Mutating a minibinder against a Marinobacter DUF4136 protein

The target is a DUF4136 domain-containing protein from Marinobacter, possibly just one domain of it.

Target sequence: MNIRMSLIAAAFMILAGCTTTTTDLLSVALDKQSPGQFEKIMVMAISDNEQVRTIVEQSLAGKIASTGTVALAASDYVPGHLASMDKETLHRHAEEAIRENGADAVLVTTLIDNSVRDQYTPPQVNQVAMPVVEPRFGNYVGMQYETVMMPGYFTSLQEVYIQTTLFDTATGHAVWKAQSKTINPVSLEDGVKNFSNVMVPRLESDGMLGGGN

Starting binder sequence: DEEELRELLKELLDKAGFSEDEQDEIIDEFMDRAAGLSDEAYQAARDALQAYADDDDDEDYYGSDLEFLINTLMEFAGLAADGNWDVEFIRN

In silico complex, binder last:
Amino acid sequence: MNIRMSLIAAAFMILAGCTTTTTDLLSVALDKQSPGQFEKIMVMAISDNEQVRTIVEQSLAGKIASTGTVALAASDYVPGHLASMDKETLHRHAEEAIRENGADAVLVTTLIDNSVRDQYTPPQVNQVAMPVVEPRFGNYVGMQYETVMMPGYFTSLQEVYIQTTLFDTATGHAVWKAQSKTINPVSLEDGVKNFSNVMVPRLESDGMLGGGN
Amino acid sequence: DEEELRELLKELLDKAGFSEDEQDEIIDEFMDRAAGLSDEAYQAARDALQAYADDDDDEDYYGSDLEFLINTLMEFAGLAADGNWDVEFIRN
Repeated sequence: MNIRMSLIAAAFMILAGCTTTTTDLLSVALDKQSPGQFEKIMVMAISDNEQVRTIVEQSLAGKIASTGTVALAASDYVPGHLASMDKETLHRHAEEAIRENGADAVLVTTLIDNSVRDQYTPPQVNQVAMPVVEPRFGNYVGMQYETVMMPGYFTSLQEVYIQTTLFDTATGHAVWKAQSKTINPVSLEDGVKNFSNVMVPRLESDGMLGGGN
Repeated sequence: DEEELRELLKELLDKAGFSEDEQDEIIDEFMDRAAGLSDEAYQAARDALQAYADDDDDEDYYGSDLEFLINTLMEFAGLAADGNWDVEFIRN
């Protein structure tokens, strides 16, 4: 192999650049009757990893704040390891934090690692594919907690499926929901930033962010 | 149309290793929820499943991406069936 062939191959791999972090938005649902325009949003990530929780919440809150909408990271008000709480305790503390801080919406983000399941778990669509459509915040938080707190559930960041749901705290009902996939994150922080840069503009374009408070 | 989508789902679920009874249950629930989709969302869901079927040589093992796609489509179709949701499926 001559030097020119090697340089051309290396240049093509760099130019093909398919190693960059991307976030693919797969689906979005918007409540037809929600006026949106929420003014203070609590951001809550459900993860068995404290570092992941904190980084996701801070990144989303920071990105939301950049639009002019007030955003609160739930870990500032419900601190500690979520795995050390049961789901009823998590729900109760989240409700208290929402009420005490006057949040008019809560954005719940659940990170689901797909890579480990591909390798060791046969498909189980009948256990997961019959999802209960759950519009109520408290029940939704409980369902997401049970999903991510299974032993060995989260072990990789190569491909991460993310469920994101916005709840109106006055009604307790979901008003916006999205599914996305983040691919090839260089690091946790890079993947979360990429995710936030996709999701928050979509929330804004869907009229969920009030801005200017 | 409906029969075409049922056959596509059956093909995908069979390749992923689901039993006949599991396939029938999943497909019936999917089609029931899909009845609430707009024509645009229904077509986007069909296109997403077809794109997955066309690209199944991808080294994905045992259909974990299929599992997530079907769960996503069923959940969001369920929201549309409620009648109060605008649902969009996005092709990437």

All structures and binding effects here are computed rather than measured, so they may be mistaken.

Trial 1. S64M and G83K change the binder's fourth helix and the loop after it. Ser64 hydrogen-bonds to the target's Asn114 and Asp118, while Gly83 bonds through its backbone to target Lys32. The pair comes out behind in the prediction. Lys83 keeps the backbone bond, but Met64 only grazes Asp118. Losing the serine hydroxyl is a plausible cost, though neither mutation is tested alone.

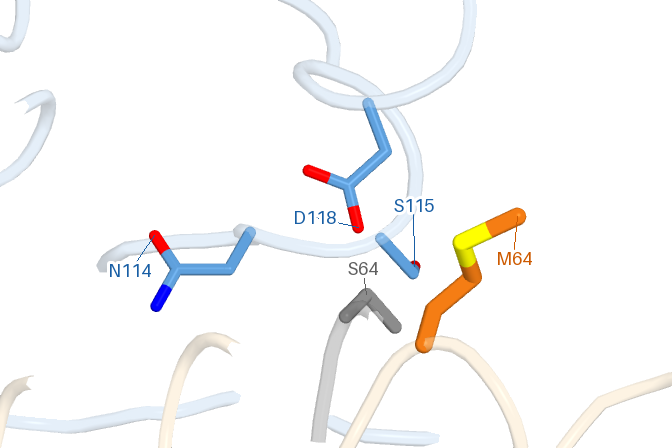
S64M beside target Asn114, Ser115 and Asp118, with the old side chain gray, the new one orange and the target's residues blue. Only one of the repeated predictions is pictured each time, with dashes for its possible hydrogen bonds; the text goes by what most predictions agree on, which may be fewer bonds.

Trial 2. F18Y and F76L alter two binder phenylalanines. Phe18, in a loop, touches target Pro123 and Val125; Phe76, in the fourth helix, covers the target's strand segments Ser27–Ala29 and Lys177–Gln179. The change is predicted to diminish binding. Tyr18 retains only Pro123 and Leu76 only Ser27, so reduced packing is the likely explanation.

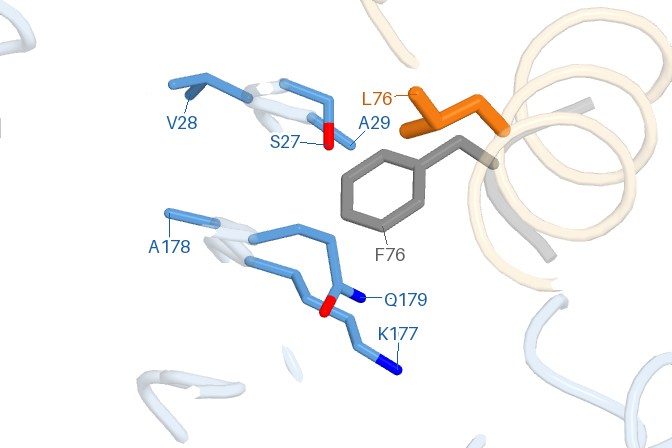
F76L with target Ser27–Ala29 and Lys177–Gln179.

Trial 3. I90V shortens a residue in the binder's strand, where Ile90 rests against target Leu25 and pairs backbones with Leu26. Predicted binding is essentially unchanged, and the parent sequence stays. Valine touches both leucines and preserves the pairing, suggesting that either branched side chain will do.

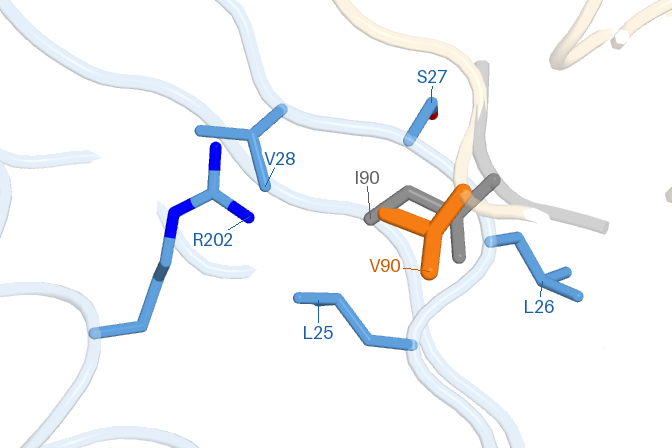
I90V with target Leu25–Val28 and Arg202.

Trial 4. V87W enlarges a residue in the same binder strand, where Val87 just brushes target Val28 and Ala29. The variant comes out far behind in the prediction. Trp87 lies against Ala29, while binder Phe76 loses target Ala178 and binder Phe68 changes partners. The indole may crowd the neighboring packing.

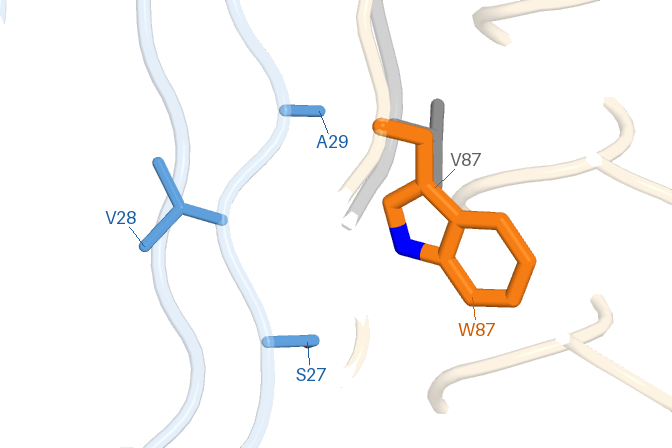
V87W with target Ser27, Val28 and Ala29.

Trial 5. W85D replaces the binder strand's tryptophan, which spans target Ala29–Asp31 and Ala174–Trp176. This is predicted to diminish binding sharply, and the binder can no longer be placed reliably. Aspartate probably fails to cover this largely nonpolar patch, and it would bring a like charge toward target Asp31.

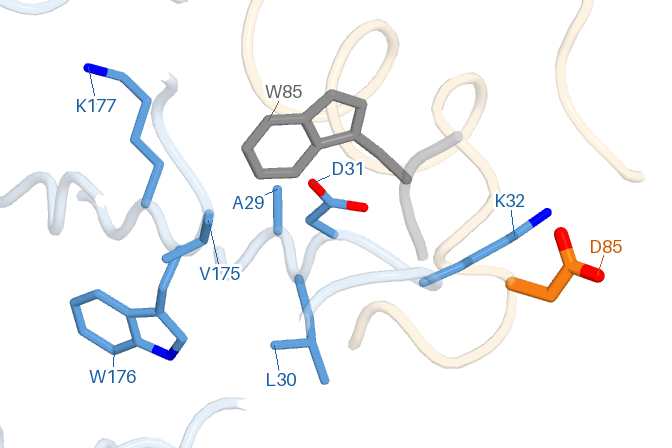
W85D laid onto the earlier design's pose, with target Ala29–Lys32 and Val175–Lys177.

Trial 6. R33M and E67H affect the binder's second and fourth helices. Arg33 hydrogen-bonds to the backbone of target Pro131; Glu67 forms a salt bridge with target Arg117 and bonds to the Gln124 backbone. The prediction puts the pair behind the parent sequence. Met33 finds no lasting partner, and His67 leans on target Tyr120 and Pro123 instead. That packing apparently fails to replace the polar links lost at both sites.

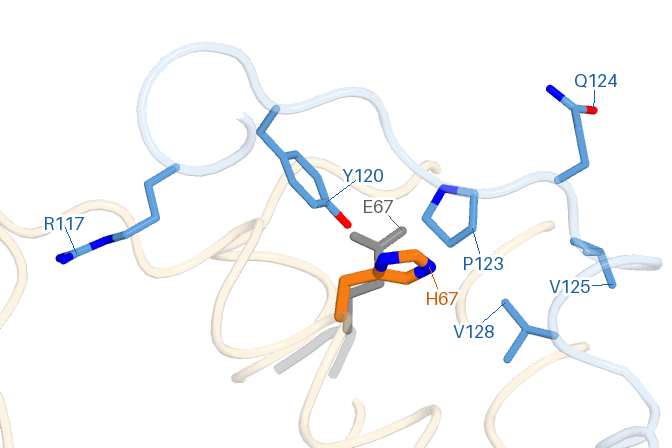
E67H with target Arg117, Tyr120, Pro123–Val125 and Val128.

Trial 7. I26D and E67D place aspartates in those same binder helices, at Ile26, which touches target Val125, and Glu67, the partner of target Arg117 and Gln124. Together they are predicted to diminish binding. The binder shifts, and Asp67 keeps the salt bridge but loses Gln124, while Asp26 hardly reaches Val125. A carboxylate is a poor match for valine, although the shorter reach at 67 may also matter.

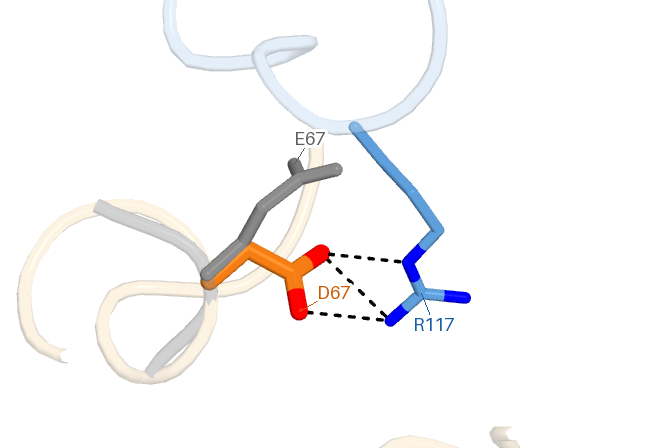
E67D near target Arg117, with the old binder laid onto the new pose.

Trial 8. E25F puts an aromatic ring in the binder's second helix, where Glu25 lies against target Met130. It comes out behind in the prediction. Phe25 turns to target Val125, and binder Ser64 and Glu75 lose their contacts with target Asn114 and Lys177, respectively. The new hydrophobic contact may come at the expense of the fit elsewhere.

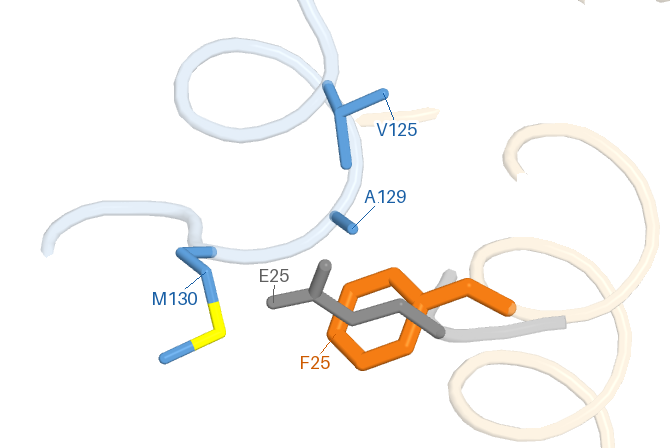
E25F with target Val125, Ala129 and Met130.

Trial 9. F76L now appears alone, replacing the binder ring that covers target Ser27–Ala29 and Lys177–Gln179. The mutation is predicted to diminish binding. Leucine again reaches only Ser27, apparently too small to bridge the two strands. This mutation could therefore account for trial 2, leaving the effect of F18Y unresolved.

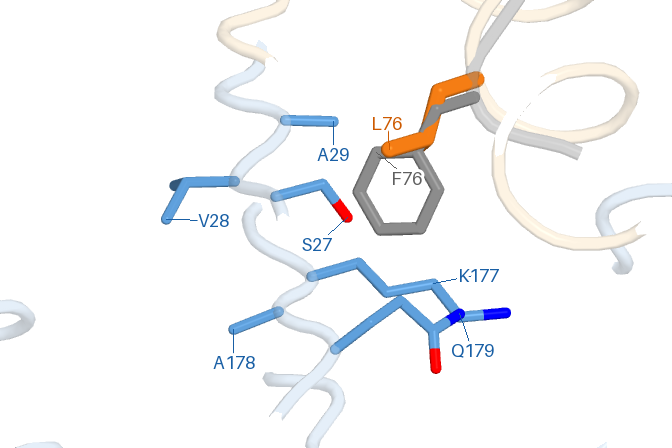
F76L, this time alone, with target Ser27–Ala29 and Lys177–Gln179.

Trial 10. F68Q and E75Y both sit in the binder's fourth helix. Phe68 touches target Ile112 and Tyr161, and Glu75 forms a salt bridge with target Lys177. The pair comes out ahead in the prediction and becomes the parent sequence. Gln68 keeps Tyr161, while Tyr75 lies against Lys177 and hydrogen-bonds to target Glu134. Tyrosine may suit this spot by offering a ring to the lysine and a hydroxyl to the glutamate, but the credit cannot be divided between the mutations.

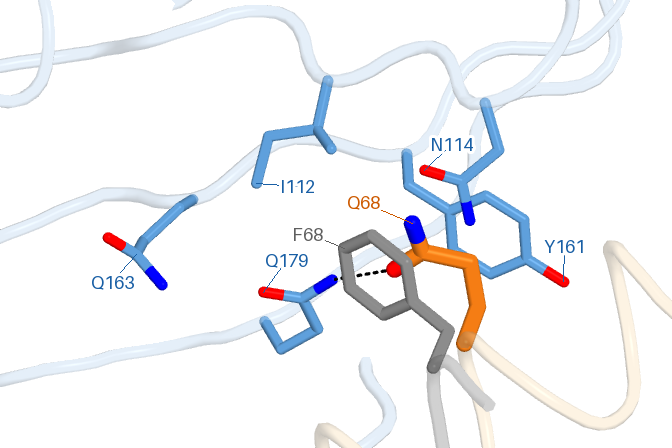
F68Q with target Ile112, Asn114, Tyr161, Gln163 and Gln179.

Trial 11. D65I and E88N remove two binder acids. Asp65, in the fourth helix, sits near the like-charged target Glu159, hydrogen-bonds to Tyr161 and forms a salt bridge with Lys181. Glu88, in the strand, pairs backbones with target Val28 and has its own salt bridge to Arg202. In the prediction, the variant falls far behind. The backbone pairing survives, but both salt bridges and the Tyr161 bond disappear, which probably outweighs any relief from repulsion.

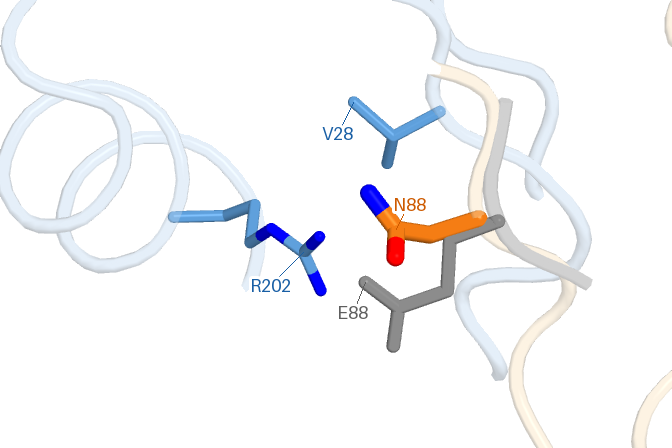
E88N with target Val28 and Arg202.

Trial 12. E29Q and N92Q introduce glutamines in the binder's second helix and at its C-terminus. Glu29 now only skims target Ala129; Asn92 touches target Asp24 and bonds to the Leu25 backbone. The prediction is about level, so the parent sequence is retained. Gln92 reproduces the asparagine's contacts, and Gln29 adds packing and a hydrogen bond to the backbone of target Val128, without evident benefit.

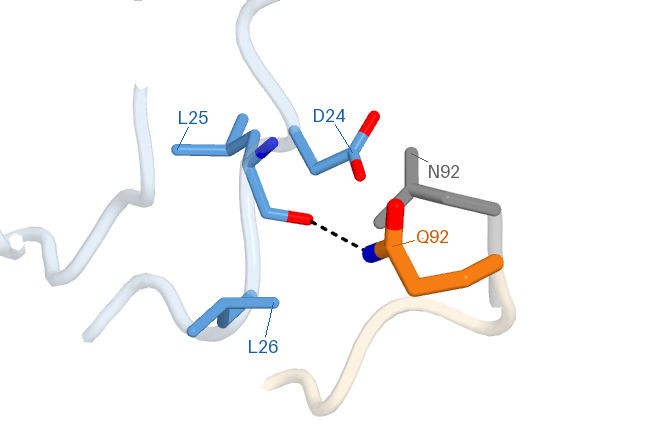
N92Q with target Asp24, Leu25 and Leu26.

Trial 13. L79R adds a charge to the binder's fourth helix, where Leu79 lightly contacts target Ala29, Glu134 and Lys177. A large loss of binding is predicted, with no dependable arrangement of the complex. Such light contacts do little to explain this. Arginine may be too long for the space or be repelled by Lys177.

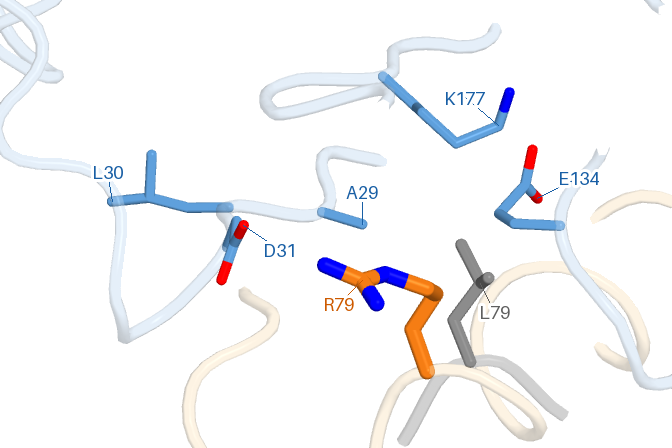
L79R laid onto the earlier design's pose, with target Ala29–Asp31, Glu134 and Lys177.

Trial 14. E22Q and I26P change the binder's second helix. Glu22 has no persistent target partner in this parent sequence, while Ile26 touches target Val125. The combination comes out behind in the prediction. Neither new residue holds a contact, and binder Tyr75 loses its bond to target Glu134. Proline may both give up the packing and distort the helix.

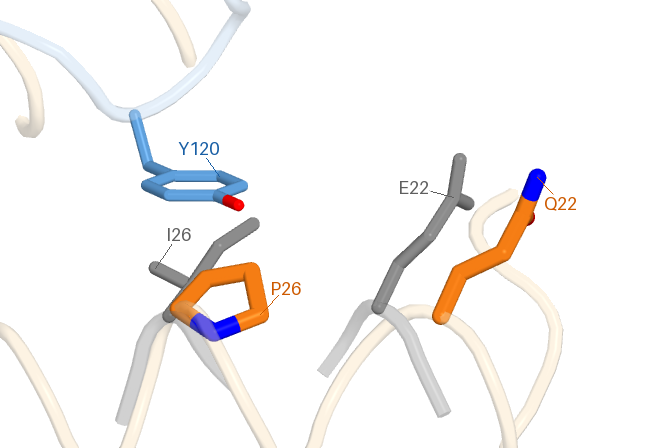
I26P and E22Q with target Tyr120, the old binder laid onto the new pose.

Trial 15. I26L and D86Q revisit the binder's contact with target Val125 and alter strand residue Asp86, which pairs backbones with target Leu30 and touches Lys32. These mutations are predicted to diminish binding. Both new residues keep those contacts, so the cause is unclear. Indirect losses may contribute: binder Tyr75 lets go of target Glu134, and binder Ile90 no longer packs against target Leu26.

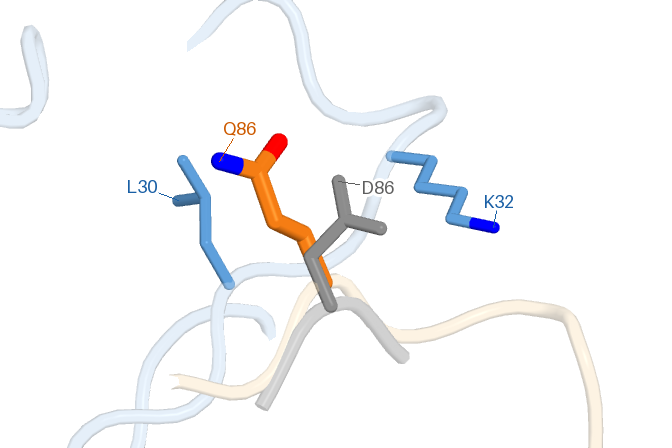
D86Q with target Leu30 and Lys32.

Trial 16. N71H changes a residue in the binder's fourth helix that only grazes target Gln124 and Val125. It is predicted to boost binding and joins F68Q and E75Y in the parent sequence. His71 itself makes only faint contact, with target Gln127 and Gln163. However, binder Phe18, Glu22 and Ser64 gain packing against target Val128, Val125 and Asn114, respectively, so histidine may help by settling the surrounding interface.

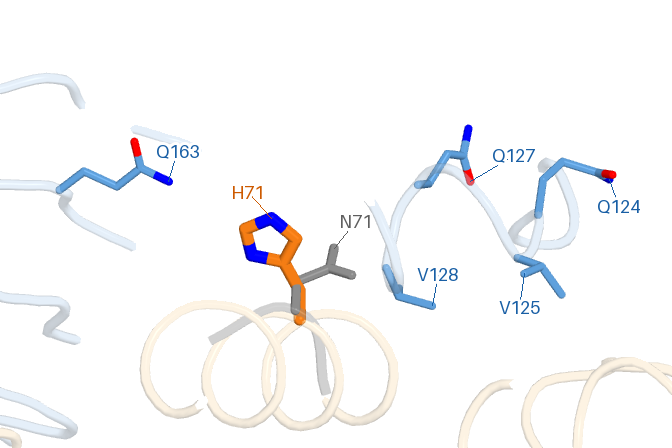
N71H with target Gln124, Val125, Gln127, Val128 and Gln163.

Trial 17. L12I and E67M alter the binder's first and fourth helices. Leu12 makes no regular target contact, and Glu67 now merely brushes target Pro123. The pair lands far behind in the prediction. Met67 reaches target Val125 and Val128, while binder Glu22 and Phe18 lose those same valines, suggesting competition for that surface. Ile12 stays clear of the target but could disturb the binder's fold.

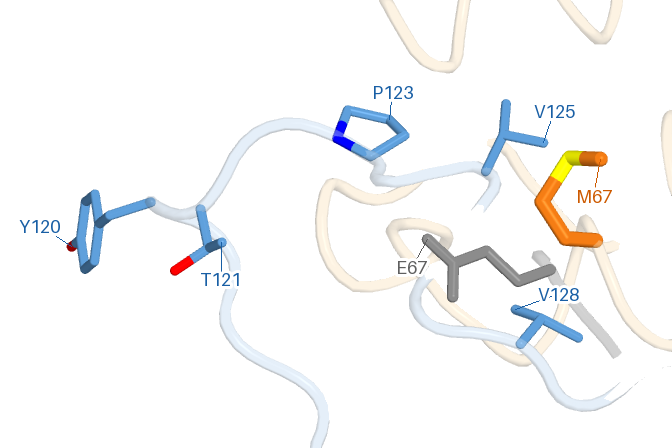
E67M with target Tyr120, Thr121, Pro123, Val125 and Val128.

The best design comes from trial 16 and carries F68Q, N71H and E75Y. It comes out ahead of the starting binder in the prediction, with a confidently modelled interface.

Final binder sequence: DEEELRELLKELLDKAGFSEDEQDEIIDEFMDRAAGLSDEAYQAARDALQAYADDDDDEDYYGSDLEQLIHTLMYFAGLAADGNWDVEFIRN

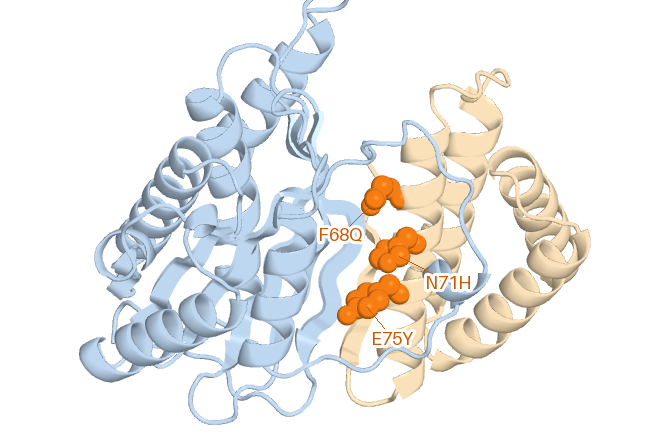
The whole final complex, with the target pale blue, the binder pale orange and the side chains that differ from the start as orange spheres.

The predictions favor a binder strand that pairs with the backbone of target Leu26, Val28 and Leu30, supported by large aromatics: binder Trp85 over target Ala29–Asp31 and Ala174–Trp176, and binder Phe76 over target Ser27–Ala29 and Lys177–Gln179. Nearby, they prefer a compact residue at binder position 87 and leucine at 79, while 90 accepts isoleucine or valine.

Along the binder's fourth helix, the predictions favor His71 and the combination of Gln68 with Tyr75, which in the final model hydrogen-bond to target Gln179 and Glu134, respectively. Judging from paired mutations, they also favor keeping binder Ser64 by target Asn114, acids at binder positions 65 and 88 for target Lys181 and Arg202, and binder Phe18 and Ile26 against target Val125 and Val128. Every variant replacing binder Glu67 or Ile26 comes out behind, though always with a second mutation. The clearest things to avoid, by these predictions, are shrinking the aromatics at 76 and 85, adding bulk at 87 or 25, and placing arginine at 79.